The target is a type II toxin-antitoxin system HicA family toxin from Cyanophyceae, possibly a single domain of it: MAIELNSNQQKIYDAIWDEPITRKLKFSKVDGLLSSICENRISRKGSPNVAFAHHGESWGMHRPHPDKGLKTPYIQQIRLFLIDSGLKEEIEADD

The starting design is a 93-residue minibinder: DNMLSAEELKVILKELKKQLIKLIDEAATKERKQELKSLLTLATDAIEKAAEPTHTPVQVMLLQSFANFLASEVASLIKEVAKDKAKAAAKNN

The site spans target strands that include Ile42, Asn49 and Glu57 through Met61, loops carrying Arg44, Ser47 and Gly56, and a helical surface from Pro73 to Phe81. The binder faces it with helices 2 and 3. All structures and binding effects described here come from computation rather than experiment. Each variant is made from, and compared with, the best design so far, called the parent.

## Variant 1: Ser65Thr

Ser65Thr, in helix 3, is predicted to bind about as well as the starting design. Serine only grazes target Trp59, Gly60 and Gln77, whereas threonine rests against target Met61 and hydrogen-bonds to Gln77. Nearby, binder Val58 and Gln59 gain contacts with the target helix while Phe66 loses target Ser58. These shifts bring no net benefit, and the parent stays.

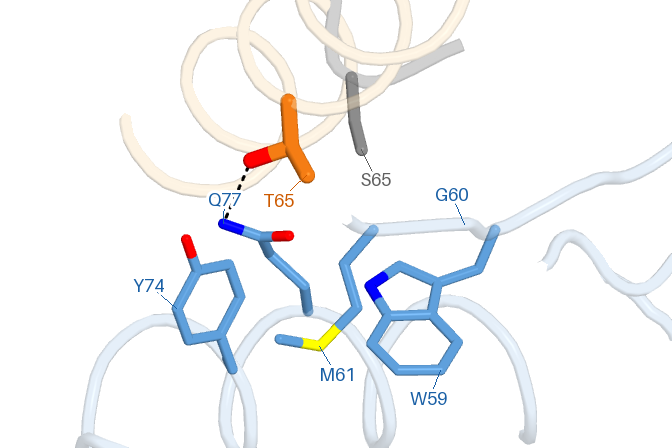
Ser65Thr near target Trp59, Gly60, Met61 and Gln77, with the old side chain gray, the new one orange and target residues blue. Here and below, any dashes link polar atoms that lie close in one sampled model; the text counts only contacts that most of the models share.

## Variant 2: Ser38Gln

Ser38Gln, in helix 2, outperforms the parent in silico. Serine makes no lasting contact with the target, but the longer glutamine reaches target Ile42. It probably covers more of that hydrophobic side chain while keeping a polar tip suited to the interface rim. This variant becomes the parent.

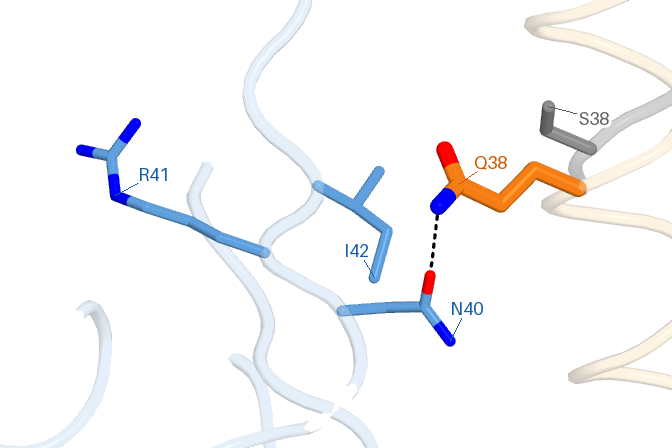
Ser38Gln beside target Asn40, Arg41 and Ile42.

## Variant 3: Ser72Glu/Glu73Lys

With Ser72Glu/Glu73Lys in helix 3, the design is predicted to bind far worse, and no reliable complex emerges. In the parent, Ser72 hydrogen-bonds to target Asn49, while Glu73 forms a salt bridge with target Arg44 and hydrogen-bonds to Ser47 and Asn49. Lysine would bring a positive charge toward Arg44, and glutamate could crowd Asn49, although the two effects cannot be separated here. Both mutations are discarded.

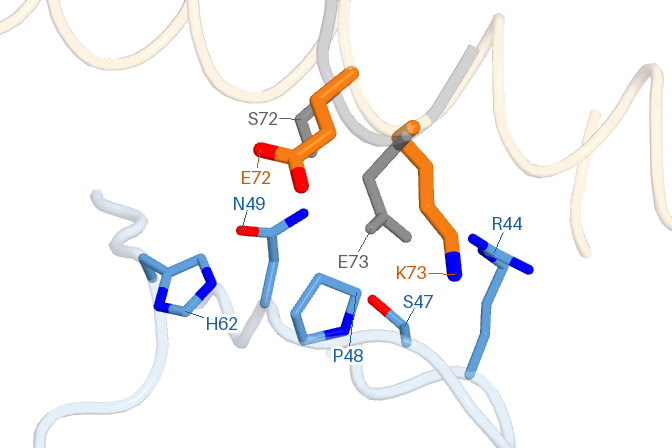
Ser72Glu/Glu73Lys laid onto the parent's pose, near target Arg44, Ser47 and Asn49.

## Variant 4: Asp45Glu/Leu77Tyr

Asp45Glu/Leu77Tyr underperforms in silico. Position 45, in helix 2, touches target Gly56 both before and after, and position 77, in helix 3, likewise stays against target Arg44. However, binder Glu35 loses its contact with Arg44, and binder Arg32 is no longer close to it. The bulkier tyrosine may disturb the arrangement around that arginine, but neither mutation is tested alone. The parent is retained.

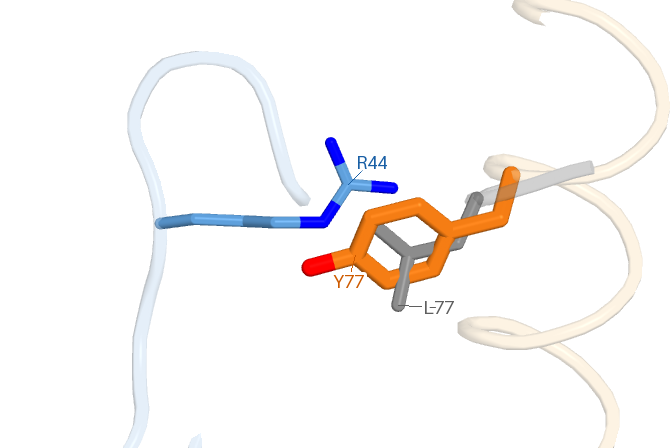
Leu77Tyr next to target Arg44.

## Variant 5: Leu62Tyr/Ser65Thr

Leu62Tyr/Ser65Thr, both in helix 3, is predicted to bind far better. In the parent, Leu62 contacts only target Leu80. Tyrosine lies against target Ser58, Trp59, Gln77, Leu80 and Phe81, and hydrogen-bonds to the Ser58 backbone. Thr65 keeps the parent serine's hydrogen bond to Gln77 and trades a bond to the Gly60 backbone for contact with target Met61. Binder Lys49 also gains a salt bridge with target Asp84.

Because Ser65Thr alone was neutral in the starting design, the tyrosine probably supplies most of the gain, its ring filling a largely hydrophobic pocket between strand and helix. Both mutations are carried forward.

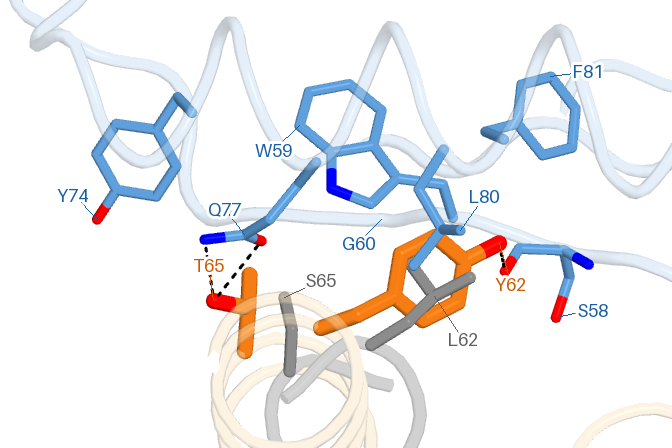
Leu62Tyr/Ser65Thr among target Ser58, Trp59, Gly60, Gln77, Leu80 and Phe81.

## Variant 6: Glu35Tyr/Ser72Ala

In silico, Glu35Tyr/Ser72Ala underperforms the parent by a wide margin. Glu35, in helix 2, lies against target Arg44, and tyrosine extends this contact to Ile42 and Ser43 but removes a negative charge beside the arginine. In helix 3, Ala72 cannot make serine's hydrogen bond to target Asn49 and hardly reaches it. Either polar loss could outweigh the added packing, which includes binder Phe69 on target Val50. Neither mutation is kept.

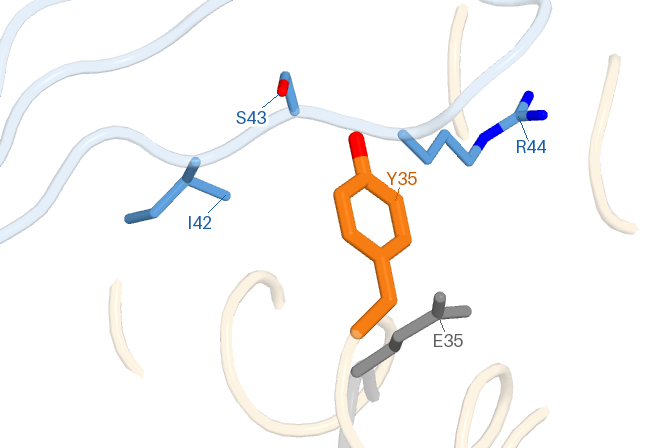
Glu35Tyr alongside target Ile42, Ser43 and Arg44.

## Variant 7: Gln38Met

Gln38Met is predicted to bind worse. Where glutamine lies on target Ile42, methionine contacts target Asn40 instead, and binder Leu42, a turn along helix 2, also loses Ile42. The more hydrophobic side chain thus seems to leave the hydrophobic target residue less well covered. Gln38 stays.

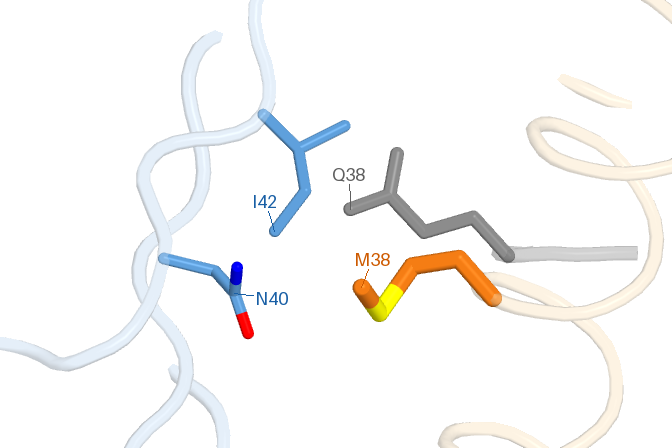
Gln38Met with target Asn40 and Ile42.

## Variant 8: Val58Ile/Tyr62Phe

The helix 3 pair Val58Ile/Tyr62Phe underperforms in silico. Val58 touches target Gln76 and Leu80, whereas isoleucine retains only Gln76. Phe62 preserves the ring's packing but, lacking a hydroxyl, gives up the hydrogen bond to the target Ser58 backbone. Either loss might account for the result, and the parent is unchanged.

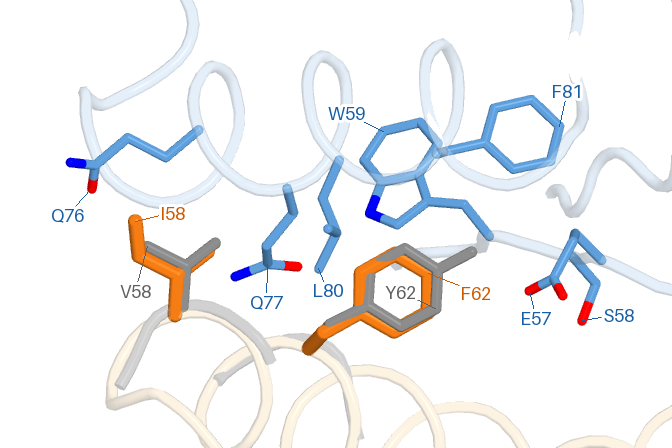
Val58Ile/Tyr62Phe near target Ser58, Trp59, Gln76, Gln77, Leu80 and Phe81.

## Variant 9: Gln38Tyr

The design carrying Gln38Tyr is predicted to bind worse. Tyrosine keeps glutamine's contact with target Ile42 and adds packing and a hydrogen bond to Asn40, while binder Met61 gains target Gln77. As with methionine, though, binder Leu42 loses Ile42. This shared loss suggests that position 38 works best when it leaves the neighboring leucine in place. Glutamine is retained.

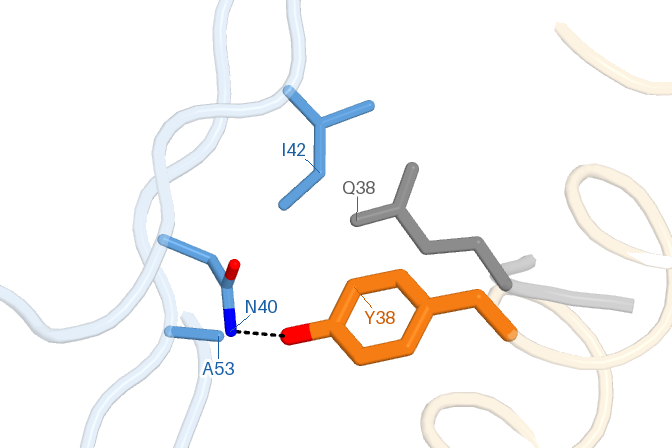
Gln38Tyr near target Asn40, Ile42 and Ala53.

## Variant 10: Glu73Ala

Glu73Ala, in helix 3, is predicted to bind far worse and yields no dependable binding pose. Alanine can make neither the salt bridge to target Arg44 nor the hydrogen bonds to Ser47 and Asn49. Since removing the carboxylate is damaging even without a charge reversal, Glu73 appears to anchor this end of the interface. The mutation is discarded.

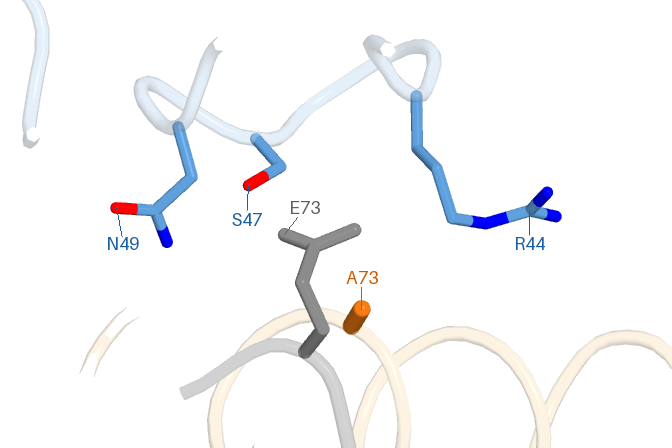
Glu73Ala facing target Arg44, Ser47 and Asn49.

## Variant 11: Arg32Gln/Met61Ile

Arg32Gln/Met61Ile greatly underperforms in silico, and the binder cannot be placed with confidence. In the parent, Arg32 of helix 2 sits near the like charge of target Arg44, and binder Met61 of helix 3 rests on target Pro73. Removing a repulsion would ordinarily help, so the β-branched isoleucine may be a poor substitute for flexible methionine, though this pair cannot establish that. The parent stands.

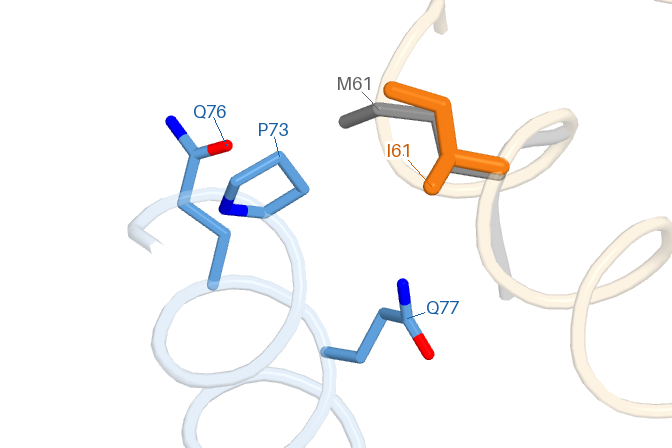
Binder Met61Ile beside target Pro73, Gln76 and Gln77.

## Variant 12: Tyr62Asn

Predicted binding is far worse with Tyr62Asn. Asparagine touches only target Gln77, giving up tyrosine's packing on Ser58, Trp59, Leu80 and Phe81 and its backbone hydrogen bond. The salt bridge from binder Lys49 to target Asp84 also disappears. A short polar side chain apparently cannot fill this pocket, so Tyr62 stays.

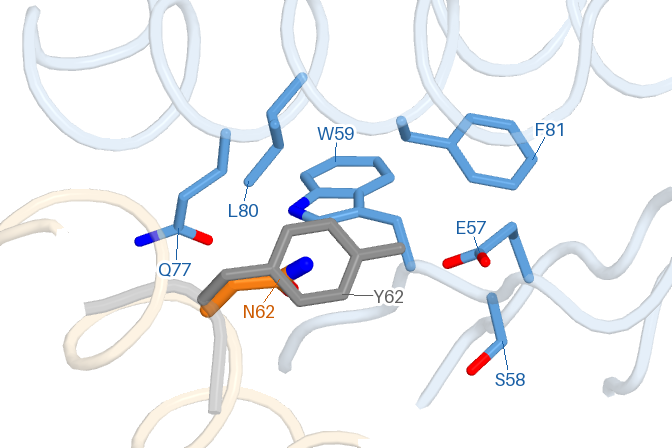
Tyr62Asn amid target Ser58, Trp59, Gln77, Leu80 and Phe81.

## Variant 13: Lys49Arg

Lys49Arg, in helix 2, is predicted to bind better. Lysine forms salt bridges with target Glu57 and Asp84. Arginine lets go of Asp84, keeps its packing and salt bridge with Glu57, and adds hydrogen bonds to Ser58 and the Gly56 backbone. Its broad guanidinium group probably suits these closely spaced acceptors. Binder Tyr62 also exchanges its packing on Ser58 for a hydrogen bond to Glu57, and binder Met61 gains target Gln77. This variant becomes the parent.

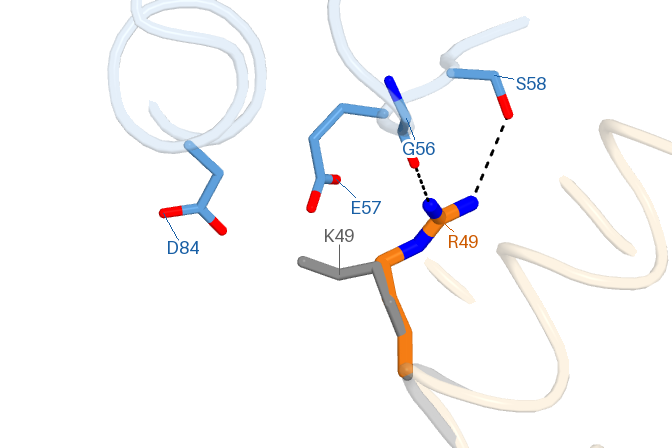
Lys49Arg with target Gly56, Glu57, Ser58 and Asp84.

## Variant 14: Glu7Lys

Glu7Lys, in helix 1, performs on a par with the parent in silico. Neither side chain makes a persistent contact with the target, which likely explains why the charge reversal matters little. It is not carried forward.

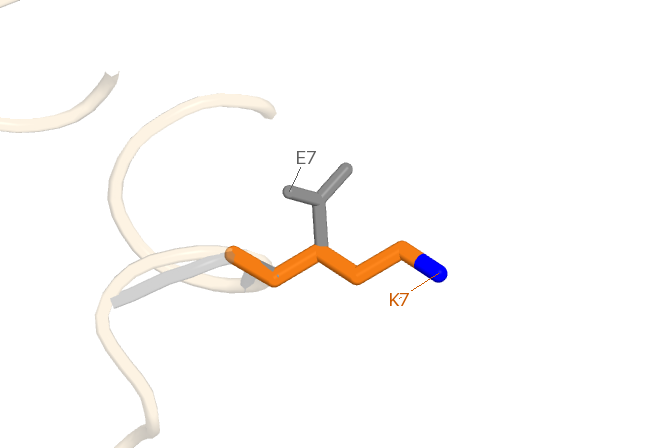
Glu7Lys, with no target residue close enough to be drawn.

## Variant 15: Arg32Met

Arg32Met leaves predicted binding essentially unchanged. Methionine removes the positive charge near target Arg44 without forming a stable contact of its own, and binder Phe66 picks up target Ser58. The repulsion therefore seems to cost little. This tolerance also points toward Met61Ile as the problem in variant 11, although glutamine at position 32 is not tested alone. The parent is kept.

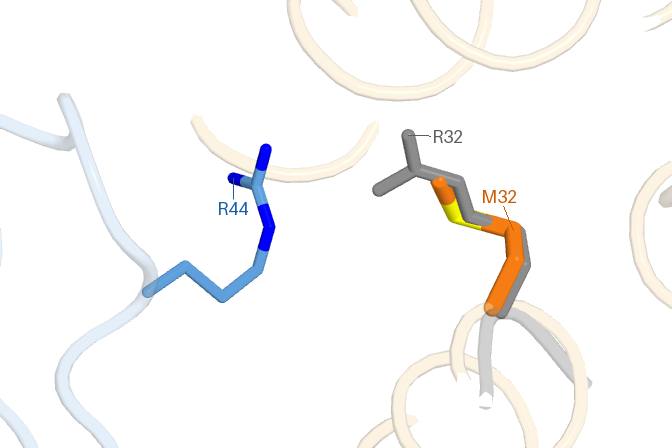
Arg32Met near target Arg44.

## Variant 16: Leu39Arg

Leu39Arg, in helix 2, is predicted to bind far worse. Leucine only brushes target Ile42, while arginine places a positive charge near target Arg44. Further along the helix, binder Leu42 loses target Ser58, and Arg49 loses its Gly56 hydrogen bond and Glu57 packing. Binder Tyr62 and Thr65 gain contacts with target Ser58 and Tyr74, respectively, without compensating. Repulsion or crowding may be shifting helix 2, and the mutation is dropped.

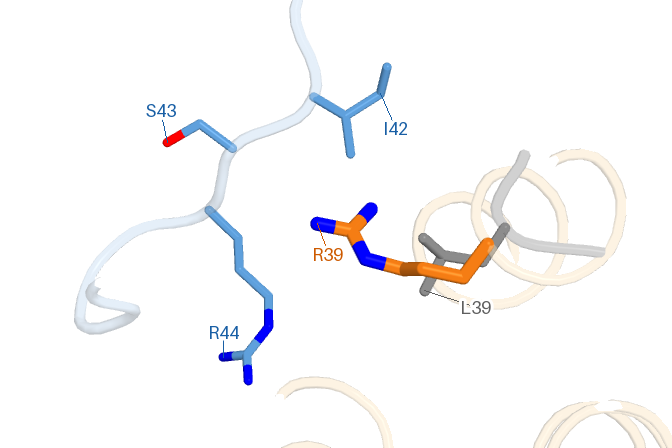
Leu39Arg beside target Ile42, Ser43 and Arg44.

## The resulting design

The best design overall is variant 13, which carries Ser38Gln/Lys49Arg/Leu62Tyr/Ser65Thr. It has a confidently modelled interface and is predicted to bind far better than the starting design.

Its sequence is: DNMLSAEELKVILKELKKQLIKLIDEAATKERKQELKQLLTLATDAIERAAEPTHTPVQVMYLQTFANFLASEVASLIKEVAKDKAKAAAKNN

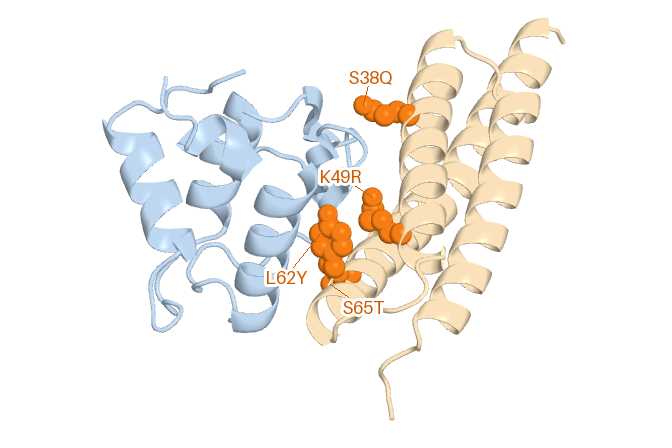
The final complex, with the target pale blue, the binder pale orange and side chains that differ from the start as orange spheres.

## What the target wants from a binder

The predictions favor a binder anchored in two regions. One is polar: Glu73 engages target Arg44, Ser47 and Asn49, supported in the model by Ser72 on Asn49 and by Glu35, Ser76, Leu77 and Glu80 around Arg44. The other is the pocket lined by target Trp59, Gln77, Leu80 and Phe81, where position 62 favors a large aromatic side chain, with tyrosine's hydroxyl able to bond to the adjacent strand.

Around these anchors, the predictions favor arginine at position 49 for target Gly56, Glu57 and Ser58, and glutamine at 38 alongside Leu42 to cover target Ile42. Binder Phe69 lies across the strands between the anchors, though it is never varied. Positions 7, 32 and 65 tolerate the single substitutions tried.

The computed results argue against removing the carboxylate at 73, placing a small polar residue at 62, introducing arginine at 39, or using methionine or tyrosine at 38. Glu35, Asp45, Val58, Met61, Ser72 and Leu77 of the binder are safest left alone, although the evidence for each comes only from paired mutations. Added contacts are not enough by themselves, and the predictions favor those that leave the existing polar bonds and neighboring packing largely intact.